# Mutating a minibinder against a putative tRNA methyltransferase

The target was a putative tRNA (cytidine(34)-2'-O)-methyltransferase from Bacillota.

Target sequence: MLNIVLVNPEIPQNTGNIARTCAATGAKLHLIKPLGFELSDKYLKRAGLDYWHLMTYEVHENWEDFLSKNPGACLHYATTKAPHAYCEVAYGPDDYIVFGRETKGLDEDLLARNYDRCIRIPMRHDARSLNLSNSVAIVLYEALRQQDFPGLEAQGRLHHTRPEGPEWKDYV

Starting minibinder: MSALELARLLGRAFIRRFARRNGGKVSEEKARRVIAEAEKIAKESGGRPDGIPVREMERRFDKILRAQ

Predicted complex (target, then binder):
Amino acid sequence: MLNIVLVNPEIPQNTGNIARTCAATGAKLHLIKPLGFELSDKYLKRAGLDYWHLMTYEVHENWEDFLSKNPGACLHYATTKAPHAYCEVAYGPDDYIVFGRETKGLDEDLLARNYDRCIRIPMRHDARSLNLSNSVAIVLYEALRQQDFPGLEAQGRLHHTRPEGPEWKDYV
Amino acid sequence: MSALELARLLGRAFIRRFARRNGGKVSEEKARRVIAEAEKIAKESGGRPDGIPVREMERRFDKILRAQ
């Protein structure tokens, strides 16, 4: 089971989108305090996150608390400062992909200590950082692709229309 | 998990993906060659899982699977 770790996430809508992505893929979501939002039912409902009760996630008091509960975790650190493209790195089936807060990303001292394990999404030189939920989806689905999408349905069908083309078959 | 174990897992996943795209069959000989190449790459990577060059590895697997 892949793991997504959000360190100090600030925007509840981004975390909500990530939680849905984790639910759809079977990935486990980890939230590292402090959060920029409350996890109370009232706050989440006002933010448009009524479905939050259906989501699975674990909250950690700080980075050290996370590490103590997950000894031997294989960690990948997502940052635009990374020396490796996300798609050039091998992902194990139980690996952890770590993302920073929306405004400042991950602490640079943490990244410097772990630089060989940092990964980036390739972008134009002058591009701004991607939305956090988009970055999570991109990297998570590369890790899933490497394992051939375990437990995920990779084929669908049309319900009302037969597709055109000589190679198309309903069930082969 | 070790680099060797991870490389084998990636090789098996690649074979499944390739078989699905190409009519569901890969010969036992080609499958063995893919796994052997995965093991070779793991050793060349210094035994670290994070040293596995995934794109190069997949190119080598594709070459094996497409050979006559």

Every structure and outcome described here came from a model's prediction, not from an experiment.

## Helix 1 and the loop before helix 3

The first variant changed R to H at position 20 in the binder's helix 1, where arginine formed a salt bridge with target D148. The predicted effect was weaker binding, so the starting design remained the template, the best design so far and the basis for the next mutation. H20 gave up the bridge and hydrogen-bonded to target Q155. Shorter and mostly uncharged, histidine was probably a poorer partner for the aspartate.

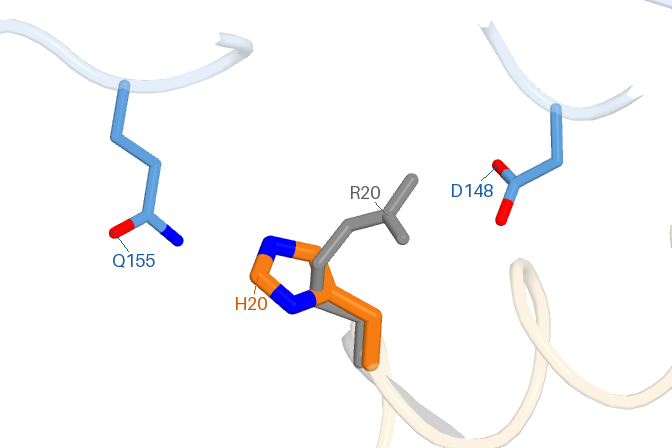
R to H at position 20, with the old side chain in gray, the new one in orange, and target D148 and Q155 in blue. These views use one predicted model apiece and draw its polar contacts as dashes; only those that persist from model to model count as bonds in the text.

G to S at position 51 altered a loop residue with no steady target contact. The variant was predicted to perform on par with the template and was not kept. Serine found no lasting partner either, although binder L9 gained contact with target Q147.

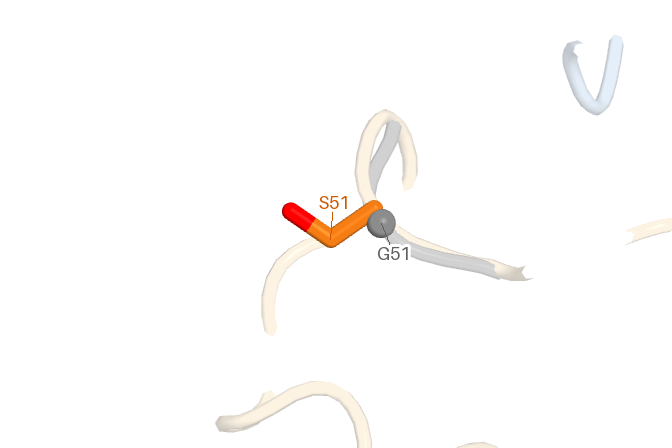
G to S at position 51, with no target residue near enough to draw.

L to Y at position 9 replaced a helix 1 leucine that rested against target P93. The modeled complex suggested tighter binding, and this variant became the template. Y9 kept P93 and also reached target Q147, plausibly because its broad ring could span both. Binder L10 gained contact with target A90, while L6 lost its packing against target Y91 and G92, and D50 its packing against target R117.

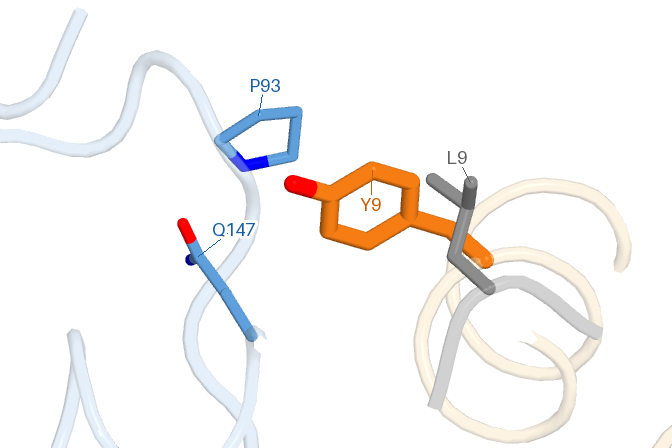
L to Y at position 9, beside target P93 and Q147.

## Around target A90 and D116

L to R at position 10 changed a side chain nestled against target A90 and Q146. According to the prediction, the binder became far worse at holding the target. The complex could not be modeled reliably, so no new contacts could be read. A long, charged side chain may have been costly to bury there.

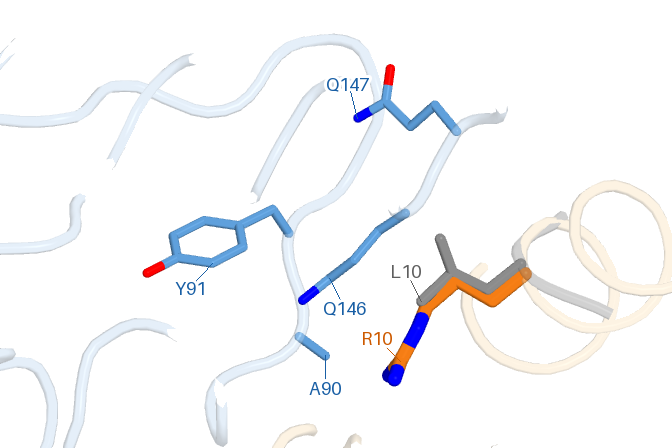
L to R at position 10, with target A90, Y91, Q146 and Q147.

L to F at position 10 put an aromatic ring in place of the same leucine. The computed effect was much weaker binding. F10 still touched target A90 and Q146 and added Y91, while binder D50 came close to the like-charged target D116. The ring may have shifted the binder unfavorably despite the added contact.

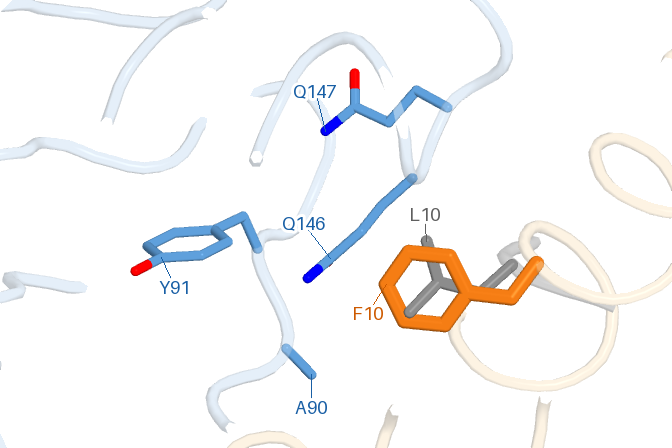
L to F at position 10, with target A90, Y91, Q146 and Q147.

D to Q at position 50 neutralized a loop residue that formed a salt bridge with target R117. The variant was predicted to outperform the template and replaced it, carrying Y9 along. Q50 hydrogen-bonded to target D116, and binder R48 gained a salt bridge to that same aspartate. Removing a negative charge near D116 while supplying a hydrogen-bond donor probably outweighed the lost bridge.

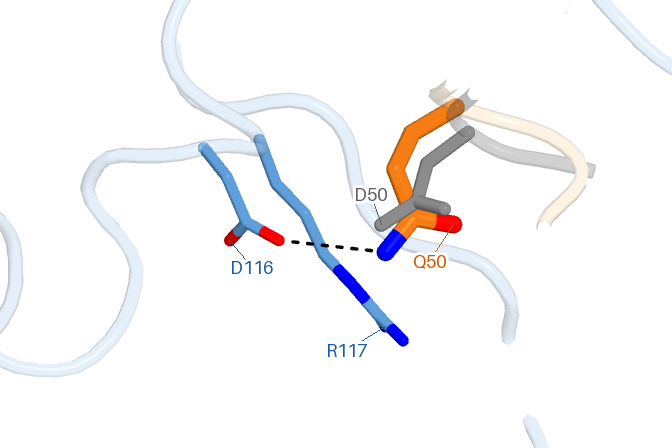
D to Q at position 50, near target D116 and R117.

L to Y at position 10 again replaced the leucine lying against target A90 and Q146. The modeled complex suggested far looser binding than with the new template. Y10 kept both contacts and binder R17 gained a hydrogen bond to the backbone of target Q146, but binder I52 and V54 lost contact with target A90 and Q146, respectively. The larger side chain seemed to displace its neighbors.

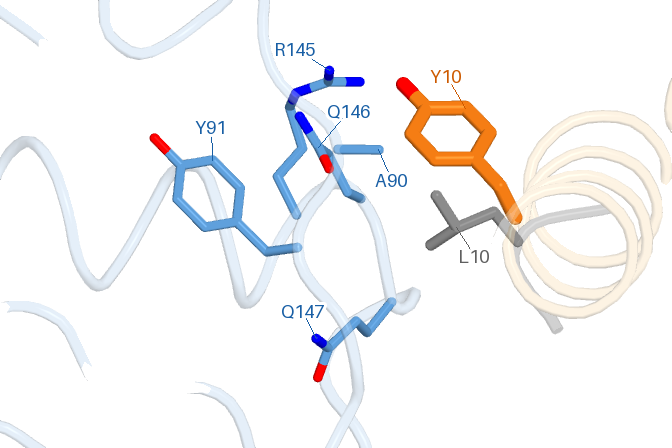
L to Y at position 10, with target A90, Y91, R145, Q146 and Q147.

I to F at position 52 enlarged a loop residue that also leaned on target A90. According to the prediction, this made the binder much worse at holding the target. F52 still met A90, but binder R48 and Q50 both lost their links to target D116. Making room for the ring may have moved the loop.

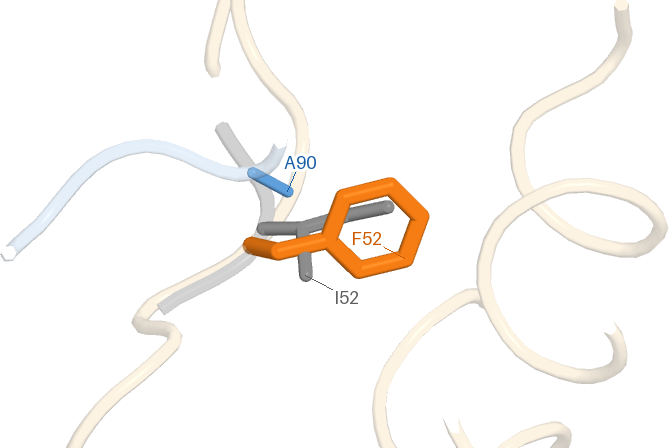
I to F at position 52, beside target A90.

## The helix face near target D148

A to F at position 13 replaced a small helix 1 residue sitting against target Q147. The expected effect was much weaker binding. F13 touched target Q147 and D148, and binder R16 formed a salt bridge with the latter, but Q50 lost its hydrogen bond to target D116. Alanine probably let the helix settle in a way that a bulky ring did not.

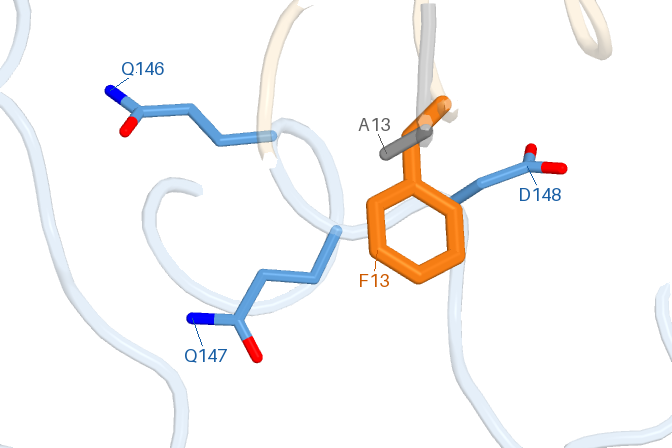
A to F at position 13, with target Q146, Q147 and D148.

R to K at position 16 changed a residue that only grazed target Q147 and D148 in this template. The variant was predicted to perform about as well as the template and was not adopted. K16 just brushed D148, suggesting that little depended on this side chain.

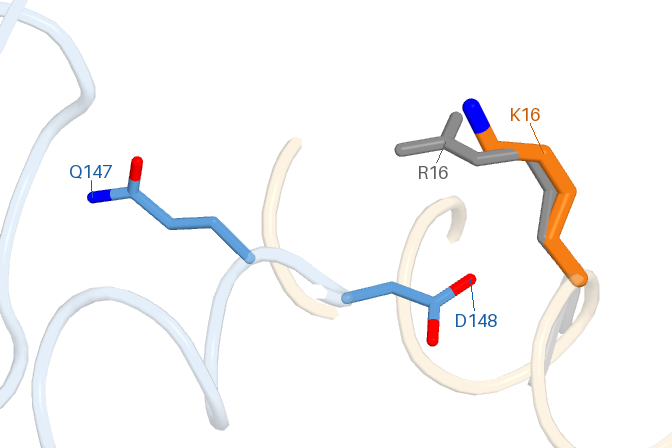
R to K at position 16, near target Q147 and D148.

R to K at position 20 exchanged the arginine paired with target D148 for another basic residue. The modeled complex suggested essentially unchanged binding, and the template kept arginine. K20 preserved the salt bridge. Taken with the histidine variant, this pointed to a need for a positive charge on a long side chain.

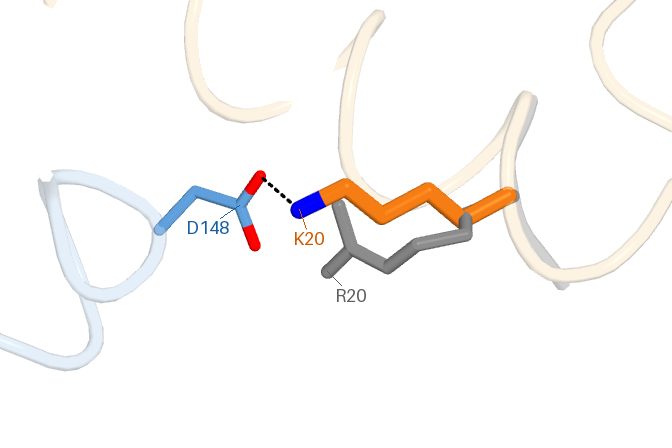
R to K at position 20, beside target D148.

## The target stretch from E88 to P93

P to G at position 53 replaced a loop proline that lightly touched target E88. According to the prediction, the binder was no better or worse at holding the target, and the template stood. G53 remained marginal, while binder R16 gained a salt bridge with target D148 and R48 lost its bridge with target D116. Proline's rigidity appeared dispensable.

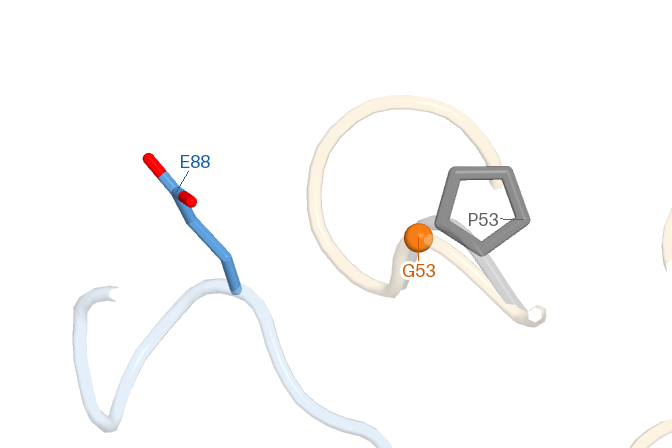
P to G at position 53, near target E88.

Y to R at position 9 replaced the tyrosine spanning target P93 and Q147. The predicted effect was weaker binding. R9 lay against P93 and hydrogen-bonded to Q147, and binder L6 and R16 gained contacts with target Y91 and D148, respectively. However, binder L10 lost target A90, and Q50 lost its bond to target D116. The flat ring may have seated the binder better than flexible arginine did.

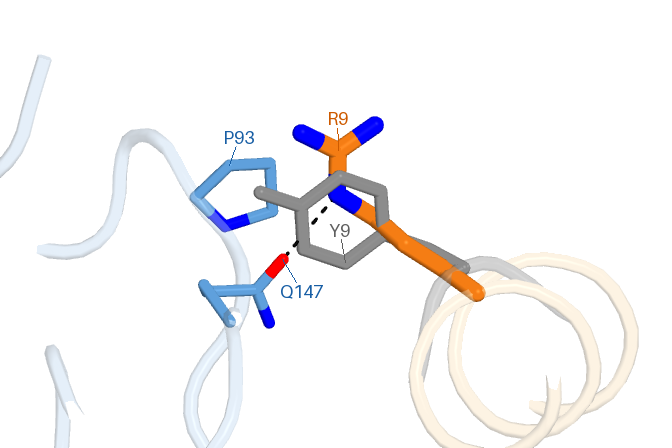
Y to R at position 9, beside target P93 and Q147.

V to P at position 54 changed the start of helix 3, where valine contacted target E88, V89, A90 and Q146. The variant was predicted to match the template and was not carried forward. P54 kept all those contacts except A90. Proline is close to valine in size and often fits a helix's first turn, which could explain the tolerance.

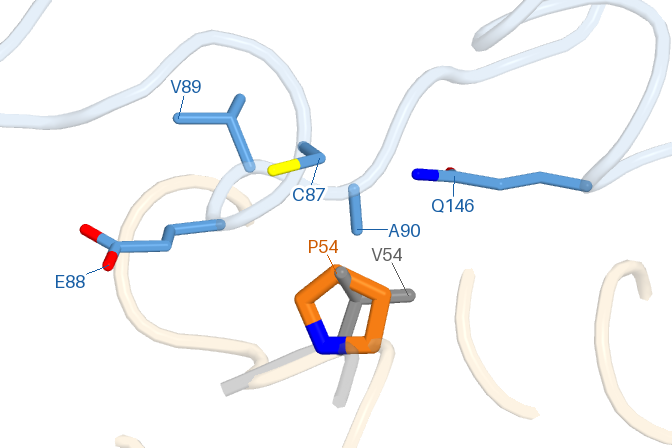
V to P at position 54, with target C87, E88, V89, A90 and Q146.

## Helices 1 and 2 and the adjoining loop

S to A at position 45 altered a helix 2 residue with no lasting contact with the target. The modeled complex suggested no real change in binding, so serine stayed. Alanine made no steady contact either, consistent with a position outside the interface.

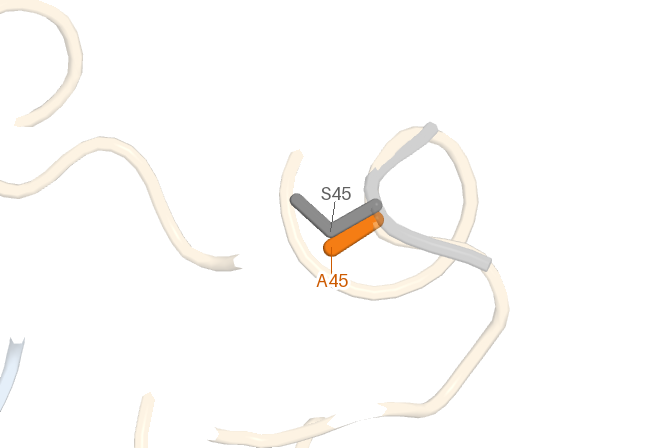
S to A at position 45, with no target residue near enough to draw.

R to P at position 16 replaced the arginine that skimmed target Q147 and D148. According to the prediction, the binder held the target about as well as before, and the mutation was not kept. P16 made only faint contact with D148. Proline usually disturbs a helix, and the contacts did not explain why it was tolerated here.

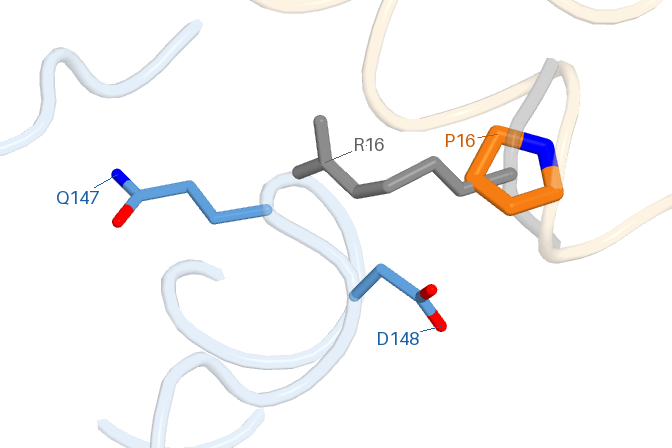
R to P at position 16, near target Q147 and D148.

L to G at position 6 removed a helix 1 side chain that rested on target A90 in this template. The computed effect was far weaker binding. G6 had no steady contact, and binder Q50 traded its hydrogen bond to target D116 for packing against target R117. Both the lost nonpolar surface and glycine's tendency to destabilize helices may have contributed.

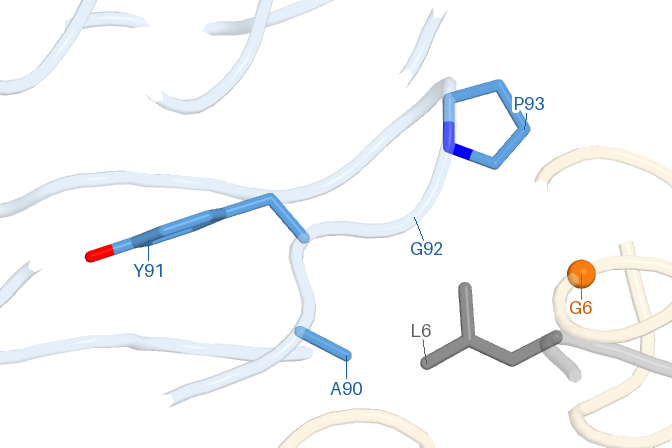
L to G at position 6, with target A90, Y91, G92 and P93.

R to K at position 48 changed the loop arginine that formed a salt bridge with target D116. The variant was predicted to perform on par with the template, which stayed in place. K48 had no steady partner, suggesting that this bridge contributed little.

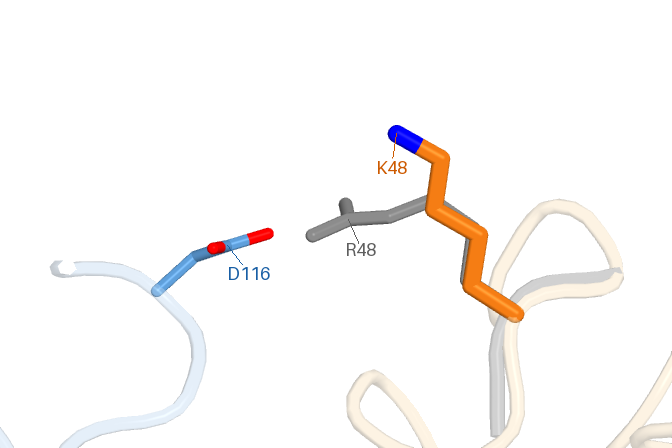
R to K at position 48, near target D116.

## The interface as a whole

The best design carried two mutations, L to Y at position 9 and D to Q at position 50. It was predicted to bind better than the starting design, and its interface was modeled with confidence.

Final minibinder: MSALELARYLGRAFIRRFARRNGGKVSEEKARRVIAEAEKIAKESGGRPQGIPVREMERRFDKILRAQ

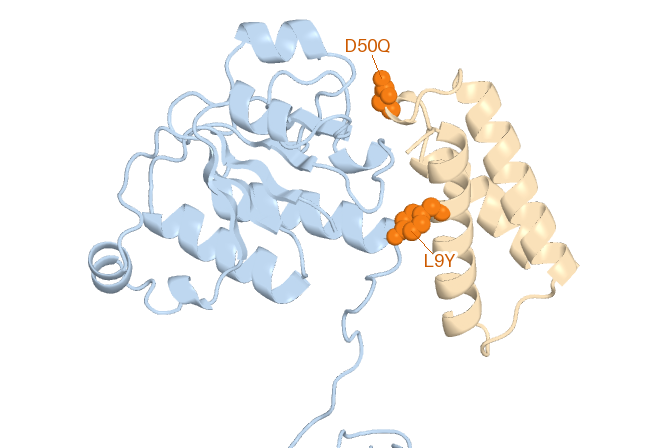
The final complex, with the target in pale blue, the binder in pale orange, and the mutated side chains Y9 and Q50 as orange spheres.

The predictions favored moderately sized nonpolar side chains around target A90 and Q146, supplied by binder L6, L10, I52 and V54, with proline also accepted at position 54. Beside this cluster, they preferred tyrosine at position 9 across target P93 and Q147, and a small residue at position 13.

Among the polar contacts, they favored arginine or lysine at position 20 for target D148, and neutral glutamine over aspartate at position 50 near target D116. Every variant that lost the Q50 hydrogen bond was predicted to bind less well, although other contacts changed each time. Binder M1 on target P93, and R17 and E58 at target R145, were never mutated, so their importance remained untested. Positions 16, 45, 48, 51 and 53 tolerated the substitutions tried.

The predictions disfavored aromatic bulk at positions 10, 13 and 52, arginine at positions 9 and 10, histidine at position 20, and glycine at position 6.